# Designing a minibinder against Gamasina phospholipase A2

A tryptophan in a strand near the N terminus is the most distinctive residue of this site on Gamasina phospholipase A2. Nearby lie loops and a helix bearing both hydrophobic and basic side chains. Nothing here is measured: all structures and effects on binding are model predictions.

Target sequence: MRQVYLLSLLVFLAVVAAQSEGRQGSWYIFPGTKWCGKGNRAKNYDDLGEADDTDRCCRAHDKAPGGIKSGQTVHNITNKFKYTIKTCAADEEFRQCLKNVDSRISRMVGTVFFNVLKAKCYAHGQPQACEKKSWSGCERYYTLQNFPEGWHLYESPHF

Starting binder, 92 residues: MSMMQMMLMQLKMLTKMLKAEKDEEMKEQLKEQIKKLLAKIIKAYVSRLRGGGEAEDIDEEDIMEQYAAPGLDDEDNLLDFGDDDFDFGDDQ

A model of the two together, with the target as the first chain:
Amino acid sequence: MRQVYLLSLLVFLAVVAAQSEGRQGSWYIFPGTKWCGKGNRAKNYDDLGEADDTDRCCRAHDKAPGGIKSGQTVHNITNKFKYTIKTCAADEEFRQCLKNVDSRISRMVGTVFFNVLKAKCYAHGQPQACEKKSWSGCERYYTLQNFPEGWHLYESPHF
Amino acid sequence: MSMMQMMLMQLKMLTKMLKAEKDEEMKEQLKEQIKKLLAKIIKAYVSRLRGGGEAEDIDEEDIMEQYAAPGLDDEDNLLDFGDDDFDFGDDQ
Repeated sequence: MRQVYLLSLLVFLAVVAAQSEGRQGSWYIFPGTKWCGKGNRAKNYDDLGEADDTDRCCRAHDKAPGGIKSGQTVHNITNKFKYTIKTCAADEEFRQCLKNVDSRISRMVGTVFFNVLKAKCYAHGQPQACEKKSWSGCERYYTLQNFPEGWHLYESPHF
Repeated sequence: MSMMQMMLMQLKMLTKMLKAEKDEEMKEQLKEQIKKLLAKIIKAYVSRLRGGGEAEDIDEEDIMEQYAAPGLDDEDNLLDFGDDDFDFGDDQ
């Protein structure tokens, strides 16, 4: 009977919920990885998840120099997001690393970071404005060539 | 218990049900439920990373299309993802 299965499911969910209330942040990390997501759950630098190739990409991205942490202001850019804003060079290296791995997990990580989250990156360059908007935000950017170079936020290419 | 934790537990249960199911029609129904749930999980995750309250611009159907187009015949991706989720939840 479907009611019997539903009741068993509800009891199971209650038990798992009670067990997980004391945990922090682990559900922000992609399955099979220790470095892909908000923060990390690695015990040390050499600790990698089962998807070690993808996890190396995420580790390298986490360790890349630079970055504007949540709530921090650097180069007159205040990060209002809950993730660290990395340099555009670091995000591009990350994108290529995930494309080169080309596994199930690497494609999911790349899609979520670049296509769904549309993570911002920062670089020194001329500012951009949105040329074409859609329901999901800006589809195409153009460079404001009459403006001087400076530190700005950009959106990386889709994965 | 958070909404995210509830959805992750539901994903774990649906993945186990899918692996045990032998009826191909029921397997397809479970796969569809898993895809919908995964889209909700991804939307919630992204909303939190954007600082909350930004979820209105994220359409769950578009997330499903990104997984559905390559993943309608890609059940191995969906199944393996669910298993990995359950394995790291105990001790990570």

The binder's second helix initially does much of the work, with I42, V46, L49 and R50 gathered around the target's V112, V116 and L117. Mutations are always in the binder, and their contact partners in the target. Each variant is compared with the parent, the best design so far.

## 1. M4R+R50A+D85S

R50 rests on L117 and hydrogen-bonds to the backbone of V116 and L117. D85 lies against P31, and M4 has no steady partner. The variant shows reduced predicted binding and cannot be placed reliably. Alanine cannot make the arginine's hydrogen bonds, a plausible cause, though the other mutations may contribute.

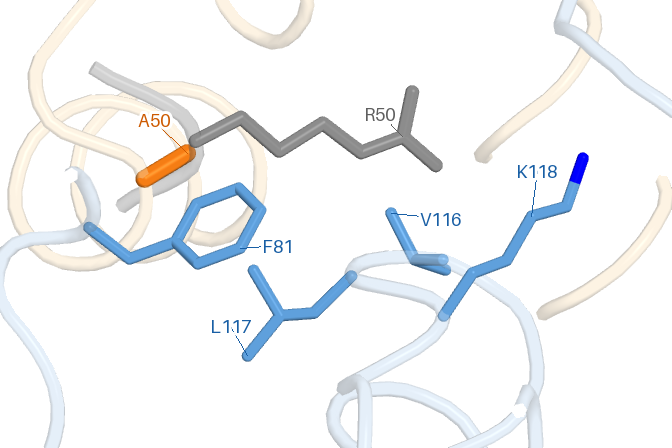
R50A near target F81, V116, L117 and K118, with the old side chain gray, the new one orange and target residues blue. In every panel, a dashed line is a polar contact in that particular model; some don't hold up in repeat predictions, and the text doesn't count them.

## 2. G89D

G89, in the binder's strand, makes no lasting contact. With this mutation, predicted affinity holds steady. The pose shifts and D89 grazes Q24 and W27, probably too lightly to matter. The parent stays.

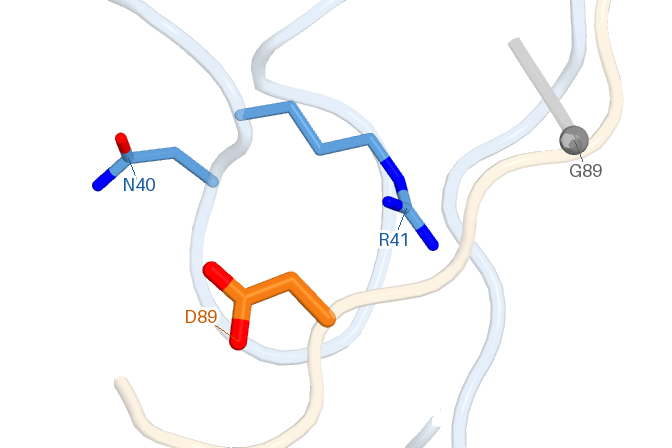
G89D near target N40 and R41, with the old binder laid onto the new pose.

## 3. Q5M+R48K+F88W

R48 leans on W27, F88 brushes S26 and W27, and Q5 has no regular partner. When these mutations are introduced, the modelled complex is about as tight as before, so they are not kept.

In a shifted pose, K48 lies against Y28, M5 grazes it and W88 finds no steady contact. Binder M4 also reaches Y28, L79 meets M108, and N77 forms a backbone hydrogen bond to R104. Gains and losses may cancel.

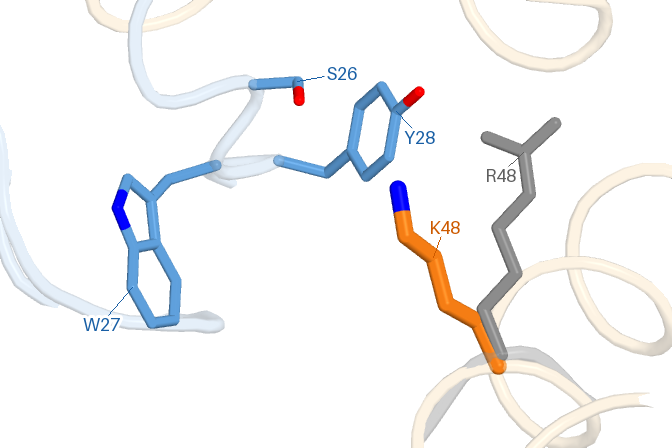
R48K beside target S26, W27 and Y28.

## 4. V46H

V46, on the second helix, nestles against V116 and L117. With V46H, the predicted association deteriorates. No dependable pose emerges. Histidine is larger and more polar than valine, and probably fits poorly against these aliphatic side chains.

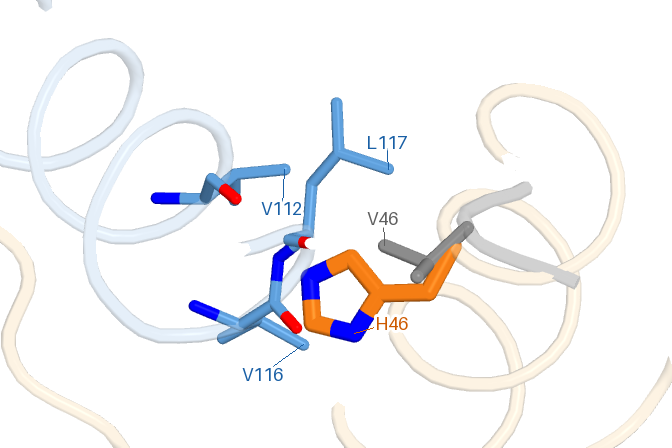
V46H near target V112, V116 and L117, overlaid on the parent's pose.

## 5. I42Y+I58D+D76K

I42 sits on V112 and V116, I58 skims V116, and D76 has no stable contact. Introduced into the parent, the trio produces a loss in predicted binding, and the binder's position becomes uncertain. Tyrosine may crowd the valines, or aspartate may bring charge too near them; the effects cannot be separated.

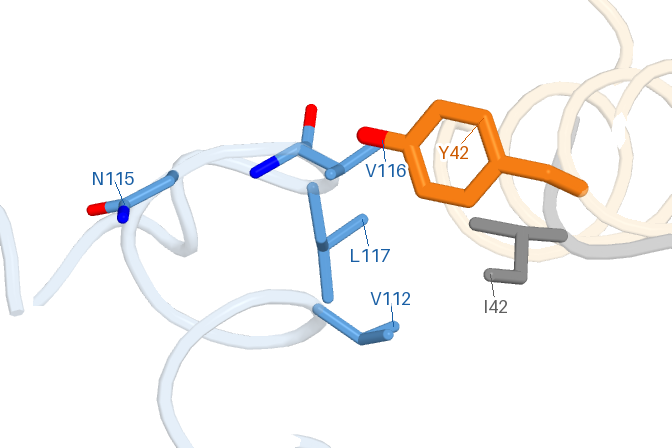
I42Y near target V112, N115, V116 and L117, overlaid on the parent's pose.

## 6. M26L+L49Y+Q66L

L49 fits among K38, Y83 and L117, sharing a backbone hydrogen bond with K82. Q66 lightly touches T111 and N115, while M26 has no steady partner. This variant shows weaker computed binding, without a trustworthy pose. A rigid ring may be too bulky for the space around L49, although that mutation is not tested alone.

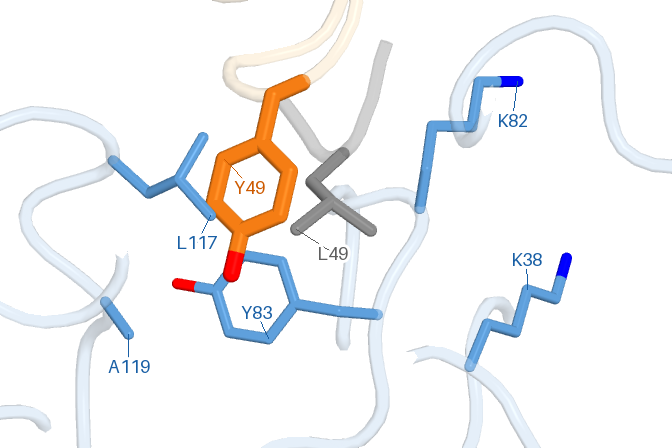
L49Y among target K38, K82, Y83, L117 and A119.

## 7. I58Q+D84E+D85Y

All three positions lie in loops: I58 grazes V116, D85 rests on P31, and D84 makes no consistent contact. With these mutations, predicted affinity falls, and the model cannot settle on a placement. Lost hydrophobicity at 58 or an aromatic ring at 85 could be responsible, but the parent's sparse contacts explain little.

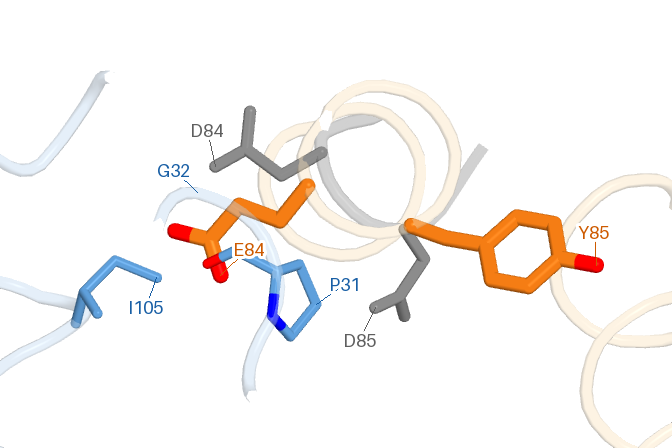
D85Y and D84E near target P31, G32 and I105, overlaid on the parent's pose.

## 8. D62N+D85I+F88H

D62 just reaches W135, D85 contacts P31, and F88 skims S26 and W27. When all three are replaced, the predicted complex is essentially no tighter or weaker, and the parent stays.

The pose moves, N62 settles against W135, I85 still meets P31 and H88 has no steady partner. Contact with P31 apparently does not require a charge at 85.

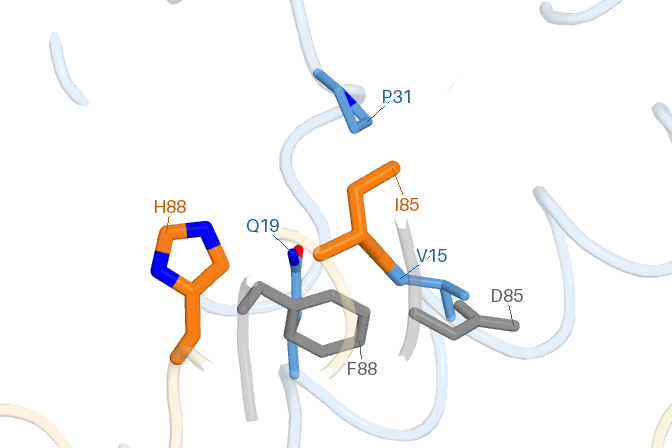
F88H and D85I with target V15, Q19 and P31, the old binder laid onto the new pose.

## 9. Y45F

Y45, on the second helix, lies against Y28. With Y45F, the modelled association worsens, and no reliable pose is found. Only a hydroxyl is removed, so that group seems to matter. The parent shows no hydrogen bond from it to the target, so the contacts leave the loss unexplained.

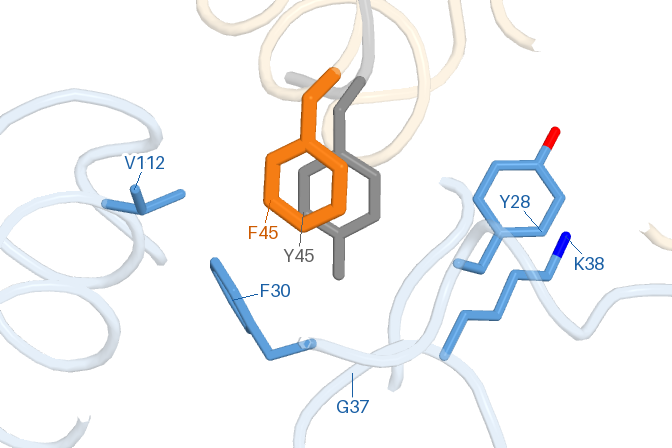
Y45F near target Y28, F30, G37, K38 and V112, overlaid on the parent's pose.

## 10. P70N

P70, in the third helix, has no lasting contact with the target. Introduced into the parent, P70N produces a large gain in predicted binding and is carried forward.

N70 makes a backbone hydrogen bond to R107 and also hydrogen-bonds to T111. The pose shifts, bringing binder Y45 onto F30, and binder M17 and M26 onto Y5. Unlike proline, asparagine has a backbone NH and a polar side chain, which probably help this segment settle against the target's helix.

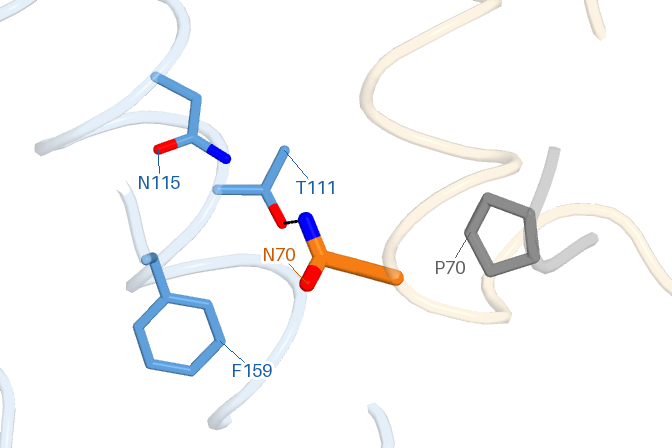
P70N near target T111, N115 and F159, with the old binder laid onto the new pose.

## 11. R50Q+D57G+G89D

R50 still rests on L117 and bonds to the backbone of V116 and L117; D57 and G89 have no steady partners. The variant shows about the same predicted binding and is not kept.

Q50 retains the L117 contacts but loses the bond to V116, and G57 brushes W135. D89 lies against W27 and pairs with it backbone to backbone. Binder M13 leaves F12, and M17 and M26 leave Y5. Glutamine seems able to do part of arginine's job, with the other changes perhaps balancing out.

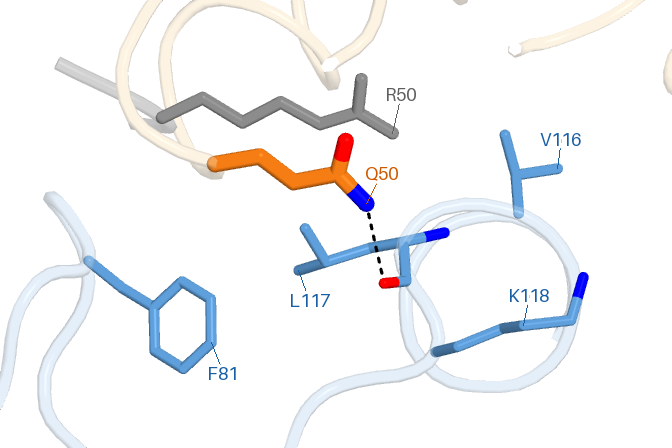
R50Q near target F81, V116, L117 and K118.

## 12. G51A

G51, in the loop just past the second helix, only grazes K82. With G51A, predicted affinity falls sharply, leaving no credible pose. So light a contact does not explain this. The turn may need a backbone conformation that favors glycine, or may lack room for a methyl group.

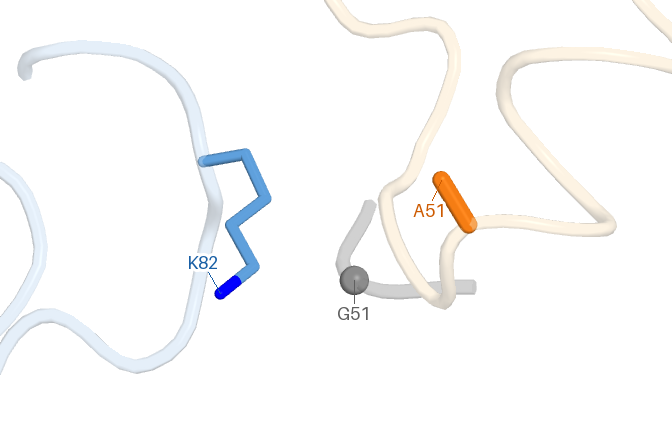
G51A beside target K82, overlaid on the parent's pose.

## 13. L49M+D80S+F81Y

L49 now contacts W27 as well as K38, Y83 and L117, and bonds to the K82 backbone. In the fourth helix, D80 forms a salt bridge with R104, and F81 rests on R104 and M108. When these mutations are introduced, the predicted complex is tighter, and the variant becomes the parent.

M49 keeps all the leucine's partners except W27. S80 touches R104 without the salt bridge, and Y81 lies on P31 and M108. The binder's methionine contacts with Y5 and F12 disappear. Flexible methionine may suit its niche, or tyrosine may fit better, but neither can be credited individually.

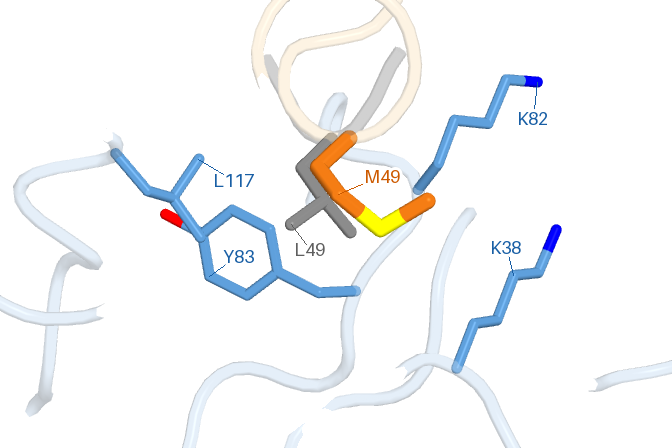
L49M among target K38, K82, Y83 and L117, with the old binder laid onto the new pose.

## 14. K40R+N77D+G89D

N77 leans on R104, G89 brushes S26 and W27, and K40 has no regular partner. With this set, the computed association improves, and all three mutations are carried forward.

D77 stays on R104, D89 forms a backbone hydrogen bond with W27, and R40 remains without a steady contact. As the pose shifts, binder R48 moves from W27 to Y28, Y67 meets V112, and D84 forms a salt bridge with R104. Extra negative charge near R104 plausibly helps. G89D brought no net gain in variants 2 and 11, so any benefit from it likely depends on context.

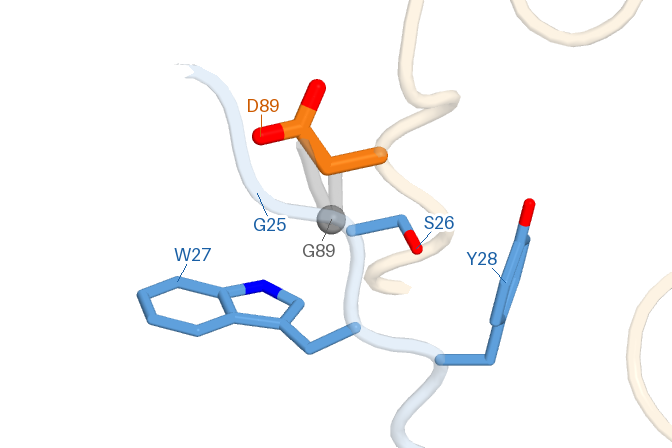
G89D beside target G25, S26, W27 and Y28.

## 15. M4K+Q66E+G71M

Q66 now touches and hydrogen-bonds to N115, G71 makes a backbone hydrogen bond to R107, and M4 has no steady contact. Introduced into the parent, these mutations produce a large loss in predicted binding, with no reliable placement. Methionine may distort the loop at 71, and glutamate lacks glutamine's hydrogen-bond donor. Either could be responsible.

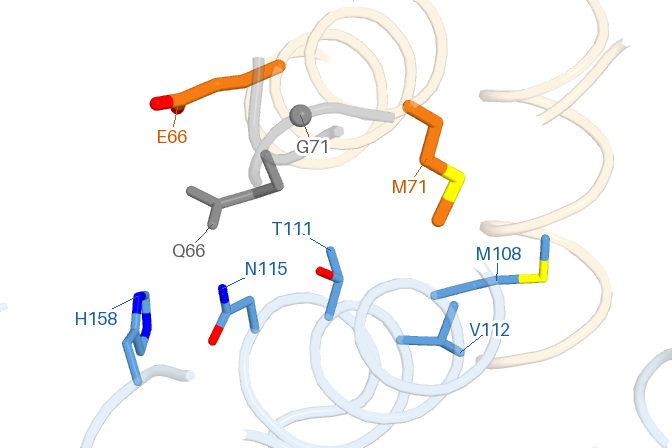
G71M and Q66E near target M108, T111, V112, N115 and H158, overlaid on the parent's pose.

## 16. Y45F+V46A+L72A

Y45 contacts Y28, F30 and V112, V46 sits on V116 and L117, and L72 lies across R104, R107 and M108. The variant shows greatly reduced predicted binding, and its pose is unresolved. The alanines probably strip away hydrophobic packing, but Y45F was already unfavorable alone, so their share is unknown.

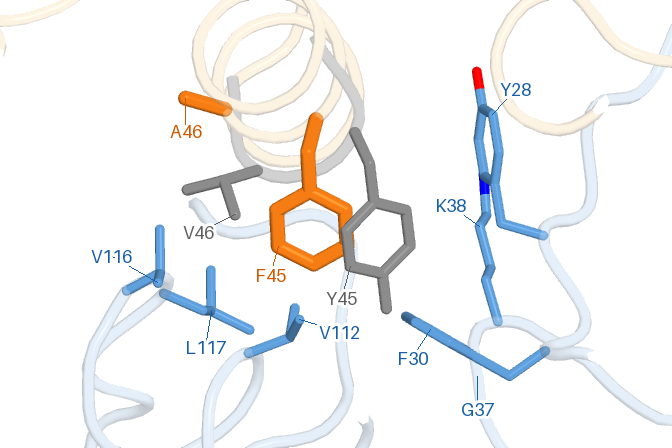
Y45F and V46A near target Y28, F30, V112, V116 and L117, overlaid on the parent's pose.

## 17. G53A

G53, in the loop after the second helix, makes no steady contact. With G53A, predicted affinity is about level, and the parent stays. A53 touches the target's K80 and F81, so a methyl group seems to fit here while adding little.

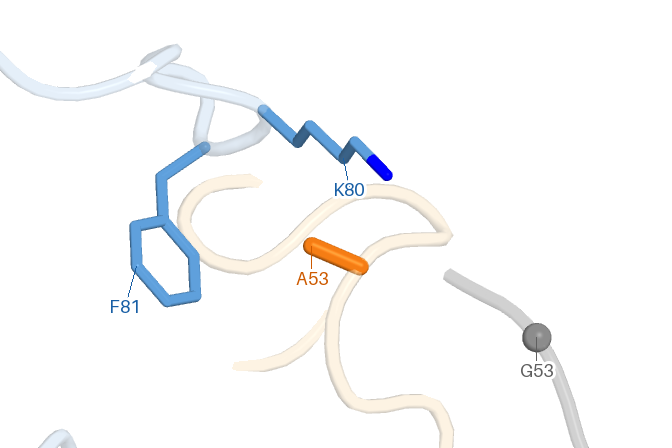
G53A beside target K80 and F81, with the old binder laid onto the new pose.

## The final design

The best design is variant 14, which carries K40R+L49M+P70N+N77D+D80S+F81Y+G89D. It is predicted to bind far better than the starting design, with a confidently modelled interface.

Final sequence: MSMMQMMLMQLKMLTKMLKAEKDEEMKEQLKEQIKKLLARIIKAYVSRMRGGGEAEDIDEEDIMEQYAANGLDDEDDLLSYGDDDFDFDDDQ

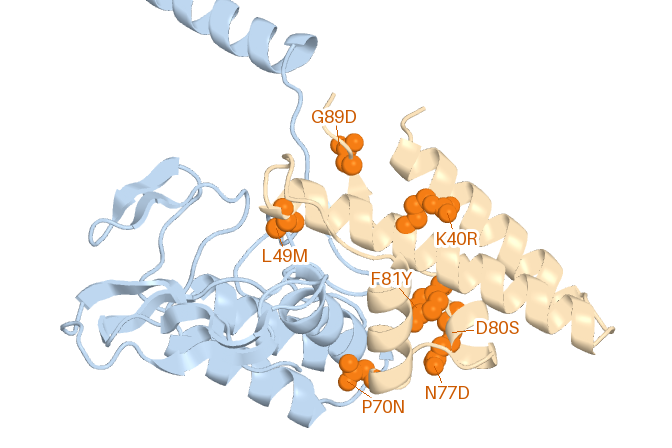
The final complex, with the target pale blue, the binder pale orange and side chains that differ from the start as orange spheres.

## What this target wants

The predictions favor aliphatic side chains against the target's V112, V116 and L117, supplied by binder I42, V46, M49 and I63. They also favor tyrosine at 45 against Y28 and F30, and a donor at 50, arginine or possibly glutamine, for the L117 backbone.

Along the target's helix, the favored binder offers hydrogen bonds: Q66 to N115, N70 to T111, and backbone bonds from N70 and G71 to R107. Binder L72, Y81 and F86 cover M108, while D77 and D84 put negative charge near R104. Binder D87 and D89 pair with the target's strand at I29 and W27, with D87 also forming a salt bridge to R41 and F88 resting on Y28, I29 and F30. Many of these roles are read from the model rather than isolated by mutation.

Single mutations argue against proline at 70, histidine at 46, phenylalanine at 45 and alanine in place of G51. Combined mutations suggest, less firmly, avoiding tyrosine at 42 or 49, alanine at 46, 50 or 72, glutamate at 66 and a large side chain at 71.